Shaping a nanobody against Vibrio TolA

This site on TolA, a cell envelope integrity protein from Vibrio, poses a problem of mixed chemistry. Its mostly helical surface sets leucines and aromatic rings beside acidic, basic and amide side chains. A binder has to cover the oily groups while leaving the polar ones with water or another partner.

The target sequence, which may be one domain of TolA: MLRWMLAISILCTWVVHANEPMAEQQKEQKQAIERTLSPMELTFEAQRWGAIYTQLISQNLPDQSEYKGEVCRVNIRLHPSGSVRRVANLPPPPNKKSTNQELLCNDVFLTVYRLKRFPMPKQANLKEKLQNINLTVTP

The starting nanobody (VHH): QWQLVESGGGLVQAGGSLRLSCTASGFTLSDYITGWYRQTAGNEREWVAFIYEGGITNYADSVKGRFTISRDNAKNTVYLQMNSLKPEDTAVYYCAARKFGRRSQSWGQGTPVTVSS

Structure prediction before any mutation:
């Protein structure tokens, strides 16, 4: 009974604060999003955003079924807005170079330029890290 | 008949320059990813450079800063300017054209380039 009554009291307090300070809670959530990430948070978020970028590239590649098993590594440089500044294909691993791998990489290169803009997060240090990112694209 | 015809190959000493040309007939080069490949005996053809719509270009790392690809749409011709040539640039050079996202390419006959030390 006592633990339940305390839980109800806490919920009622939160409901009252939530209604009146809703803009303040939204401001705190916005500030948390814009806050500088710790090194560990930065690593995890950069990997998540890298996967978002790889998926965006893959979704905009033409049908690449004939390239199954090929791998393209690419460096992408972005402006703070997310606009594409530069693309460079990275060397494949040893013994992985082939005509099909080169054709895939040329299509990836062109896909990045055709996309023109990548989405960007609000957090300043994550945004900075994503401005120079290496991706691995598999069809 | 769709054709790609290369020209401009030959023998040159190391440090020298050559300009290769690739002229298309039967189709418009600017609608394609057009590029150069090279092949040495016993190896697969290696991509060298491409040019695409809007003048977008890319180069293999081994030739960056030494080779320049360009296109003259009025002549339906793509050029490869090869400067600071090295003996390892010795190969048969092929022009090729393909649609974005397609593996199938139209090929020229090849033009041999020999760079002597």
């Amino acid at each position: 009974m006592l633990r339940w009554m305390l839980a109800i009291s806490i919920l009622c307090t939160w409901v009252v604060h939530a209604n009146e300070p809703m803009a303040e809670q939204q401001k705190e959530q916005k500030q948390a999003i814009e806050r500088t990430l710790s090194p560990m948070e930065l690593t995890f978020e950069a990997q998540r955003w890298g996967a978002i970028y790889t998926q965006l590239i893959s979704q905009n590649l033409p049908d690449q079924s004939e390239y199954k098993g090929e791998v393209c590594r690419v460096n992408i440089r972005l402006h703070p807005s997310g606009s594409v500044r530069r693309v460079a294909n990275l060397p494949p691993p040893p013994n992985k170079k082939s005509t099909n791998q080169e054709l895939l990489c040329n299509d990836v290169f062109l896909t990045v330029y055709r996309l023109k803009r990548f989405p960007m997060p609000k957090q300043a240090n994550l945004k900075e890290k994503l401005q120079n990112i290496n991706l691995t694209v598999t069809p | 008949q769709w054709q790609l015809v290369e020209s401009g190959g030959g023998l040159v000493q190391a440090g020298g320059s050559l300009r290769l040309s690739c002229t298309a007939s039967g189709f418009t080069l600017s609608d394609y990813i057009t590029g150069w490949y090279r092949q040495t005996a016993g190896n697969e053809r290696e991509w060298v450079a491409f040019i695409y719509e809007g003048g977008i270009t890319n180069y293999a790392d081994s030739v960056k800063g030494r080779f320049t690809i360009s296109r003259d749409n009025a002549k339906n011709t793509v050029y490869l300017q090869m400067n600071s040539l090295k003996p390892e640039d010795t190969a048969v050079y092929y022009c090729a054209a393909r649609k974005f996202g397609r593996r199938s390419q139209s090929w020229g006959q090849g033009t041999p380039v020999t760079v002597s030390s």

Every structure here is computed, and so is every verdict on whether a mutation strengthens, weakens or maintains binding; nothing is measured. Numbering runs sequentially along each chain and follows no antibody scheme. Target residues are marked as TolA's, and all others belong to the binder.

At the start, CDR2 lies against TolA F109, L110 and Y113, while CDR3 reaches a stretch that includes TolA E66, Y67, L103 and D107. Framework residues also contribute. Each mutant is made from the template, meaning the best design so far, and compared with it.

1. What happens with N to S at position 58 and R to W at position 103? N58, in CDR2, hydrogen bonds to TolA N89 and rests on TolA F109. R103, in CDR3, lies against TolA E66, Y67 and L103, forming a salt bridge to that glutamate and a hydrogen bond to TolA N100. Prediction: The pair is expected to hurt. S58 keeps the packing but loses the hydrogen bond. W103 touches TolA E66, N100 and L103 without arginine's polar links. Those missing bonds may explain the loss, though neither mutation can be blamed alone.

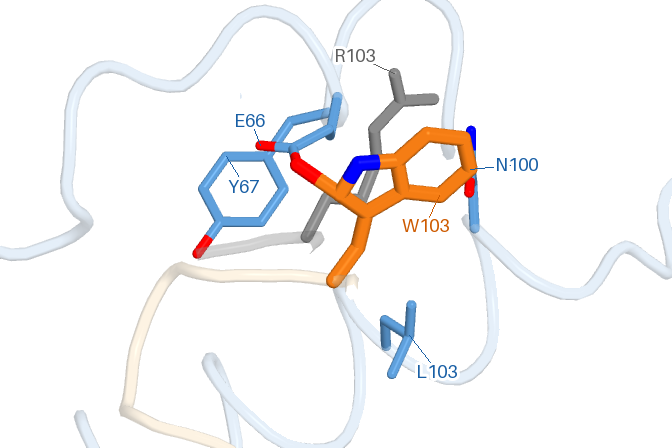
R to W at position 103, with the old side chain in gray, the new one in orange, and TolA E66, Y67, N100 and L103 in blue. Dashes in these pictures mark polar contacts in a single prediction; the discussion ignores those that don't recur across predictions.

2. How does Y to I at position 52 fare alongside R to Y at position 103? Y52, in CDR2, sits on TolA L110, and R103 pairs with TolA E66. Prediction: This mutant is less likely to bind, by the model. I52 still meets TolA L110, but F50 and I56 no longer do. Y103 lies against TolA E66 and bonds to it through the binder's backbone. Thinner cover of the leucine and the lost salt bridge at position 103 are both plausible costs.

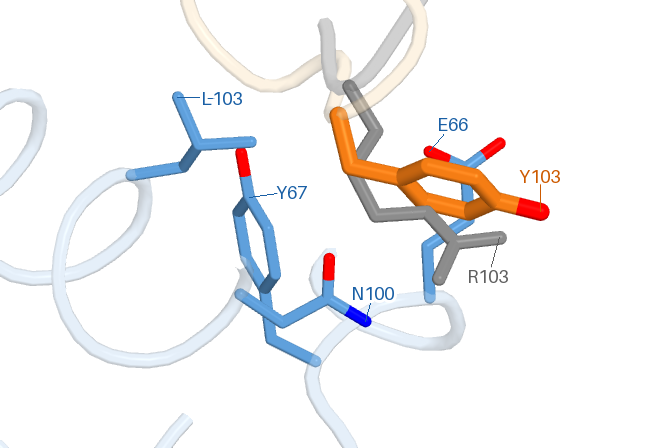
R to Y at position 103, beside TolA E66, Y67, N100 and L103.

3. What about Y to F at position 52 with R to V at position 103? Again, Y52 touches TolA L110, and R103 spans TolA E66, Y67, N100 and L103. Prediction: The result is a predicted gain, and this mutant becomes the template. F52 reaches TolA R114 as well as L110. V103 keeps the packing on TolA E66, Y67 and L103, while the backbone of G101 gains a hydrogen bond to TolA Q64. A compact side chain may let CDR3 settle well enough to do without the salt bridge, but the two mutations cannot be separated.

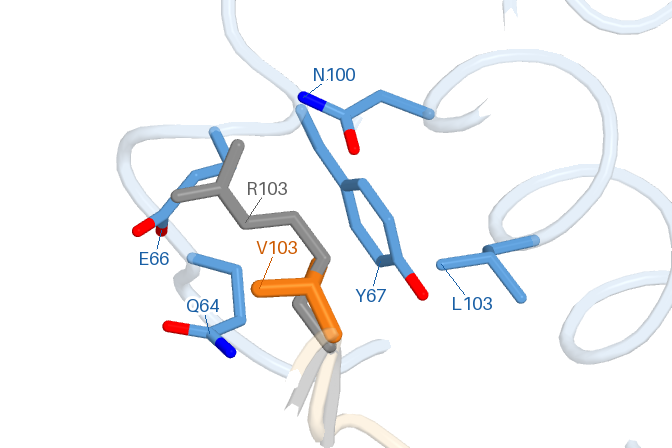
R to V at position 103, among TolA Q64, E66, Y67, N100 and L103.

4. What does F to Q at position 52 do? The phenylalanine contacts TolA L110 and R114. Prediction: The mutation is predicted to be tolerated, and the template keeps F52. Q52 retains only TolA L110, while framework residue W47 gains packing and a backbone hydrogen bond with TolA E102. These changes may offset each other, so a ring appears dispensable in this template.

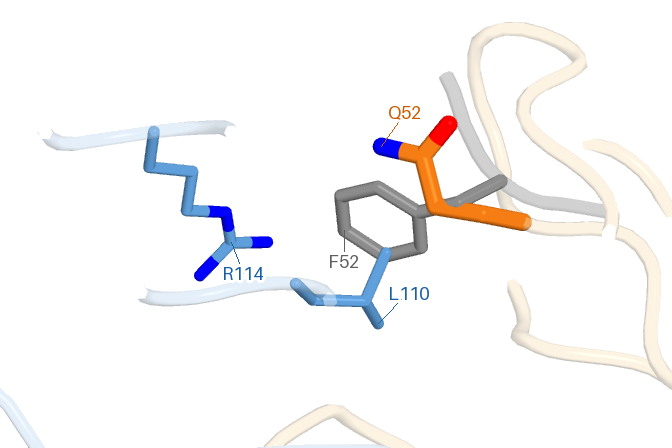
F to Q at position 52, with TolA L110 and R114.

5. What follows from E to W at position 53 and R to H at position 98? E53, in CDR2, only grazes TolA R114. R98, in CDR3, forms a salt bridge with TolA D107, leans on TolA L103 and hydrogen bonds to that leucine's backbone. Prediction: The predicted loss is large. The model cannot place the mutant reliably, so its contacts are unknown. Histidine is shorter than arginine and mostly neutral, which would probably forfeit the salt bridge, although the bulky tryptophan could also contribute.

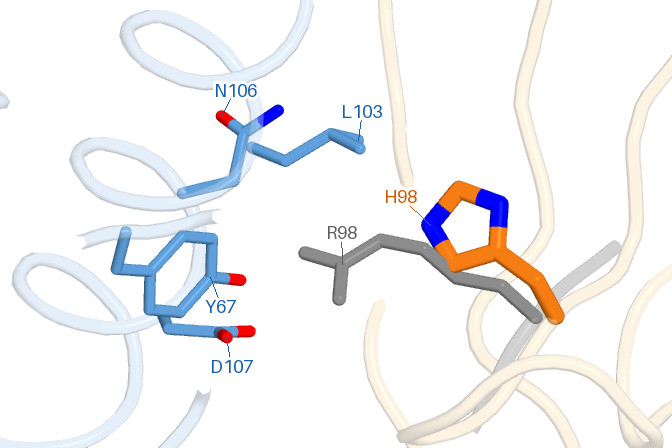
R to H at position 98, with the mutant laid onto the template's pose near TolA Y67, L103, N106 and D107.

6. How does V to T at position 103 compare? The valine nestles against TolA E66, Y67 and L103. Prediction: Modelled binding is about unchanged, and V103 stays. T103 keeps those contacts, reaches TolA N100 and hydrogen bonds to TolA E66, which also gains a salt bridge from R102. Threonine has nearly valine's shape, and the new polar bonds may only repay the cost of displacing water.

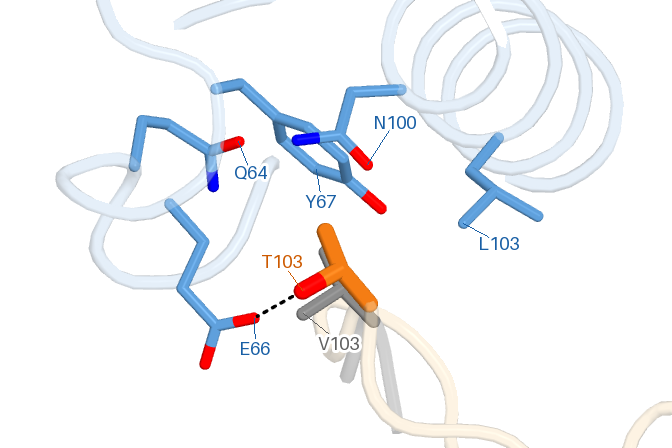
V to T at position 103, among TolA Q64, E66, Y67, N100 and L103.

7. And V to P at position 103? The same contacts with TolA E66, Y67 and L103 are in play. Prediction: Proline is predicted to be damaging. It loses touch with TolA L103, though Q105 now packs there. In CDR2, I56 leaves TolA F109 and N58 loses its bond to TolA N89. Proline's constrained backbone may reshape the loop enough to disturb the wider fit.

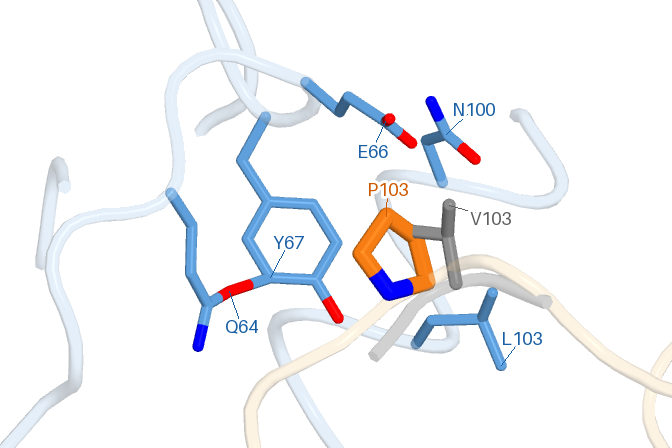
V to P at position 103, near TolA Q64, E66, Y67, N100 and L103.

8. What comes of N to I at position 58 with R to L at position 98? N58 engages TolA N89 and F109, while R98 holds TolA L103 and D107. Prediction: By the model, binding becomes less likely. The nanobody shifts, putting I58 on TolA Y113, L98 on TolA L110, and framework residues Y37 and R45 on TolA P93. Neither new side chain can hydrogen bond, which suggests that the lost polar links help set the binder's orientation.

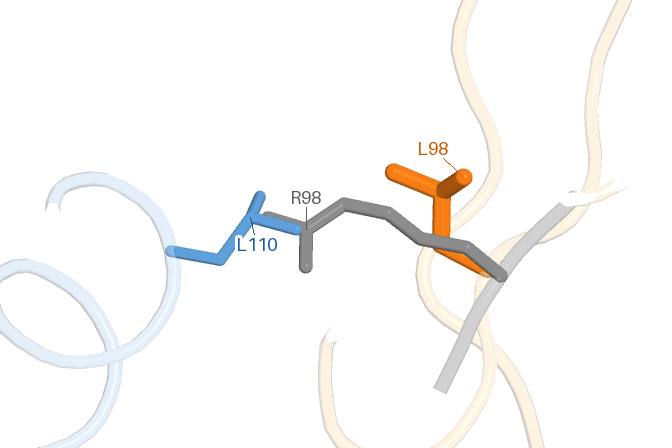
R to L at position 98 beside TolA L110, with the old binder laid onto the new pose.

9. What is the effect of Q to L at position 105? This CDR3 glutamine just brushes TolA L103. Prediction: Leucine is expected to help, and it joins the template. L105 packs against TolA L103. The hydrogen bond from R98 moves from that residue's backbone to TolA Y67, V103 reaches TolA N100, and F100 leaves TolA R114. Burying one leucine against another is the likely benefit.

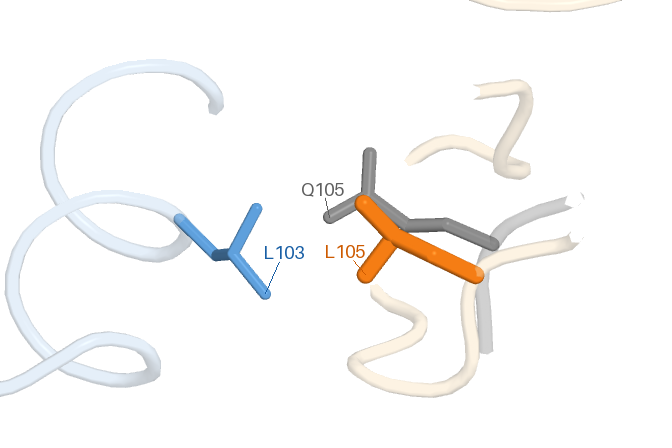
Q to L at position 105, next to TolA L103.

10. What happens with R to Y at position 102 and V to Y at position 103? R102 makes only glancing contact with TolA E66, Y67, L103 and D107, whereas V103 fits against TolA E66, Y67, N100 and L103. Prediction: Together they are predicted to be severely damaging. Y102 finds no lasting partner, Y103 keeps only TolA E66 and L103, and R98 trades TolA Y67 for its earlier backbone partner. Adjacent large rings may crowd the loop. Aromatics at position 103 also accompany the losses in mutants 1 and 2, but always with another mutation.

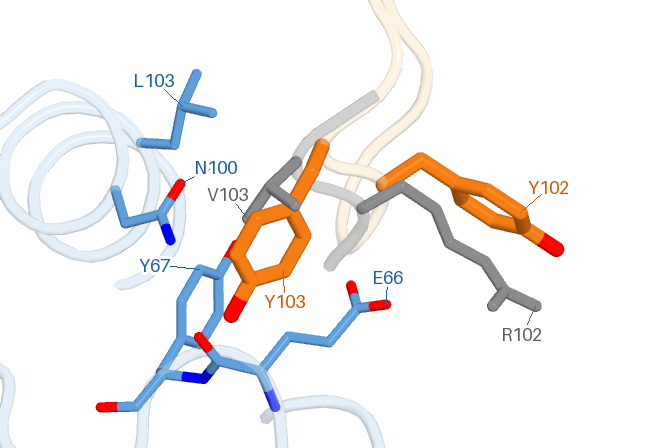
R to Y at position 102 and V to Y at position 103, with TolA E66, Y67, N100 and L103.

11. How does the design respond to R to S at position 98 and F to R at position 100? R98 now engages TolA Y67, L103 and D107, and F100, also in CDR3, covers TolA P62, D107 and L110. Prediction: A large loss is predicted, with no dependable bound arrangement. Serine lacks the reach and charge for the salt bridge. An arginine two positions along apparently cannot make up for that and for the missing ring.

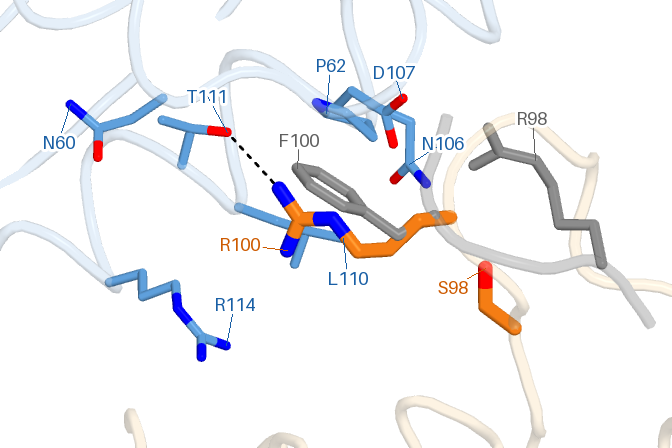
R to S at position 98 and F to R at position 100, with TolA residues including P62, D107, L110 and R114.

12. What does F to L at position 52 bring? In the current template, the ring lies across TolA N106, F109 and L110. Prediction: This mutant is far less likely to bind, by the model. L52 keeps TolA F109 and L110 but loses the asparagine, and R98 again swaps TolA Y67 for the backbone of TolA L103. These modest changes do not explain so large a loss, especially as glutamine is tolerated here in an earlier template.

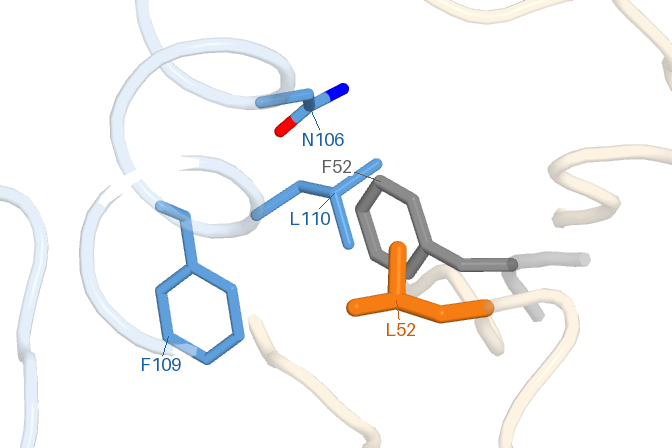
F to L at position 52, against TolA N106, F109 and L110.

13. What about S to D at position 104? This CDR3 serine has no persistent contact with TolA. Prediction: Aspartate is predicted to be advantageous and is carried into the template. D104 has no steady partner on the target either, although neighbouring V103 exchanges TolA N100 for TolA Q64. The contacts leave the gain unexplained; an effect on loop shape or overall charge is possible.

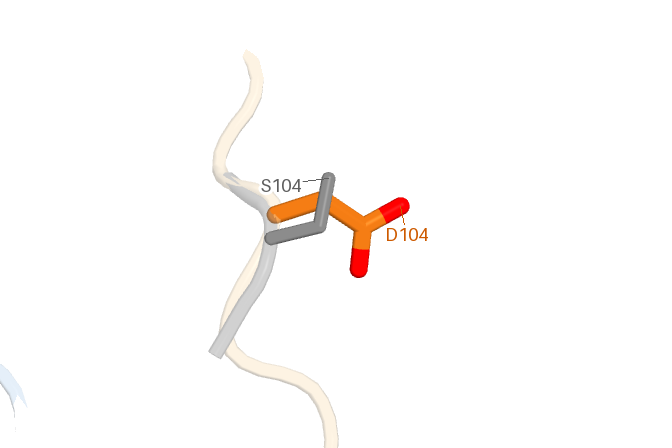
S to D at position 104, with no TolA residue close enough to be drawn.

14. What results from R to L at position 98 with F to S at position 100? R98 bonds to TolA Y67 and D107 and touches TolA L103, while F100 rests on TolA P62, D107 and L110. Prediction: The pair is expected to hurt badly, and the model settles on no trustworthy complex. Removing both the positive charge and the broad ring probably strips away the grip around TolA D107, though their separate shares are unknown.

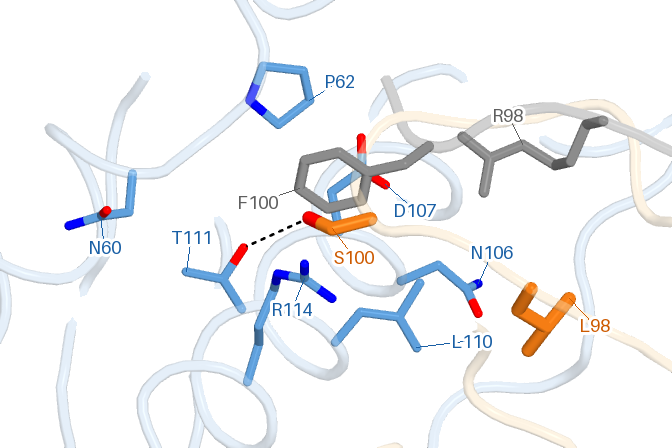
R to L at position 98 and F to S at position 100, with TolA residues including P62, D107, L110 and R114.

15. How does L to Y at position 105 fare? The leucine sits against TolA L103. Prediction: Tyrosine brings a large predicted loss. Y105 scarcely meets TolA L103, and F50 loses its contact there too. The hydrogen bonds from N58 to TolA N106 and from R98 to TolA Y67 also disappear. The long, rigid ring probably fits poorly where leucine can tuck in.

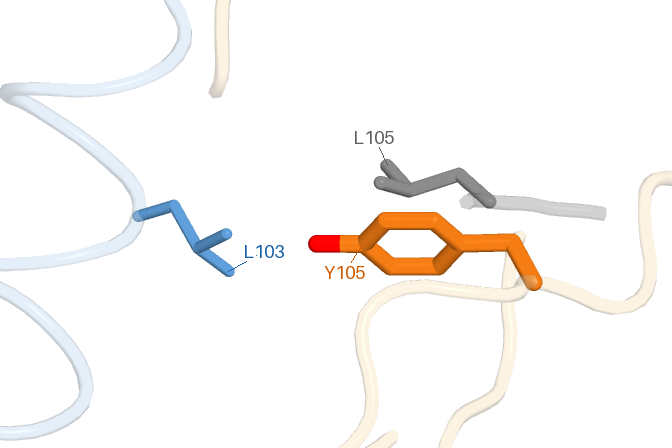
L to Y at position 105, next to TolA L103.

16. What does F to P at position 52 do? The phenylalanine spans TolA N106, F109 and L110. Prediction: Proline is expected to hurt, so the template stands. P52 touches only TolA L110, and F50 moves from TolA L103 to TolA F109 and L110. N58 loses its bond to TolA N106, as does G101 to TolA Q64. F50 may partly fill the vacated space at the expense of contacts elsewhere.

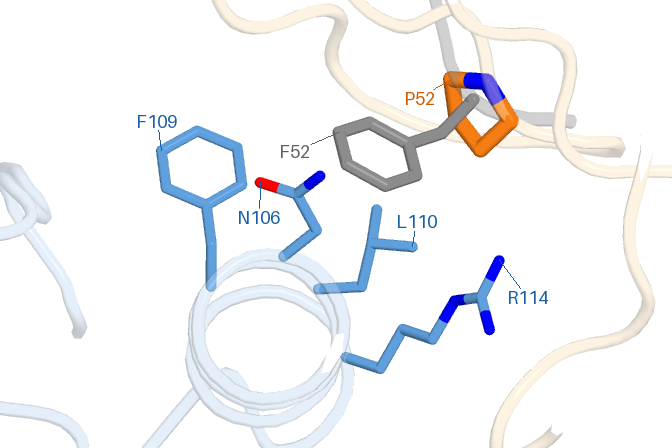
F to P at position 52, with TolA N106, F109, L110 and R114.

The best design overall is mutant 13: QWQLVESGGGLVQAGGSLRLSCTASGFTLSDYITGWYRQTAGNEREWVAFIFEGGITNYADSVKGRFTISRDNAKNTVYLQMNSLKPEDTAVYYCAARKFGRVDLSWGQGTPVTVSS

It carries Y to F at position 52, R to V at position 103, S to D at position 104 and Q to L at position 105. Together these give a large predicted gain over the start, with a confidently modelled interface.

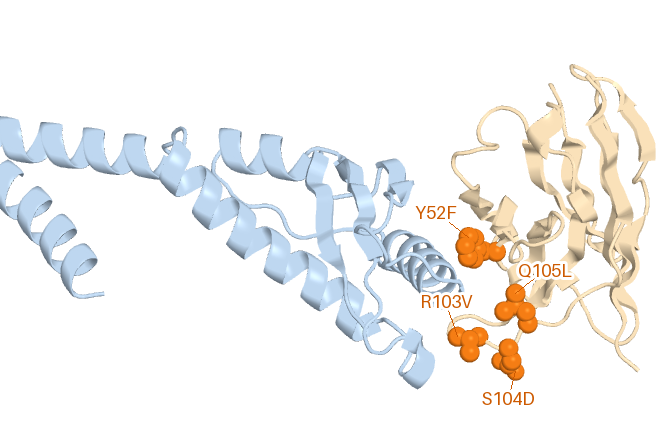
The whole final complex, with TolA in pale blue, the binder in pale orange and the side chains that differ from the start as orange spheres.

The predictions favor a CDR3 that combines polar anchoring with close packing. R98 pairs with TolA D107 and bonds to TolA Y67, F100 covers TolA P62 and L110, and the backbone of G101 bonds to TolA Q64 and D107. Every mutant lacking R98 or F100 is a predicted loss, so keeping both is prudent, although neither is changed alone. Position 103 suits a small branched residue, valine or threonine. Position 105 favors leucine against TolA L103, and position 104 favors aspartate over serine despite having no direct partner.

In CDR2, the favored design spreads F50, F52 and I56 along the TolA helix from L103 to Y113, with N58 bonding to TolA N89 and N106 and E53 pairing with TolA R114. Phenylalanine is the best-supported choice at position 52, with glutamine tolerated in one template. The predictions argue against leucine or proline at 52, proline at 103 and tyrosine at 105, and, less directly, against large aromatics at 102 and 103 or giving up the asparagine at 58.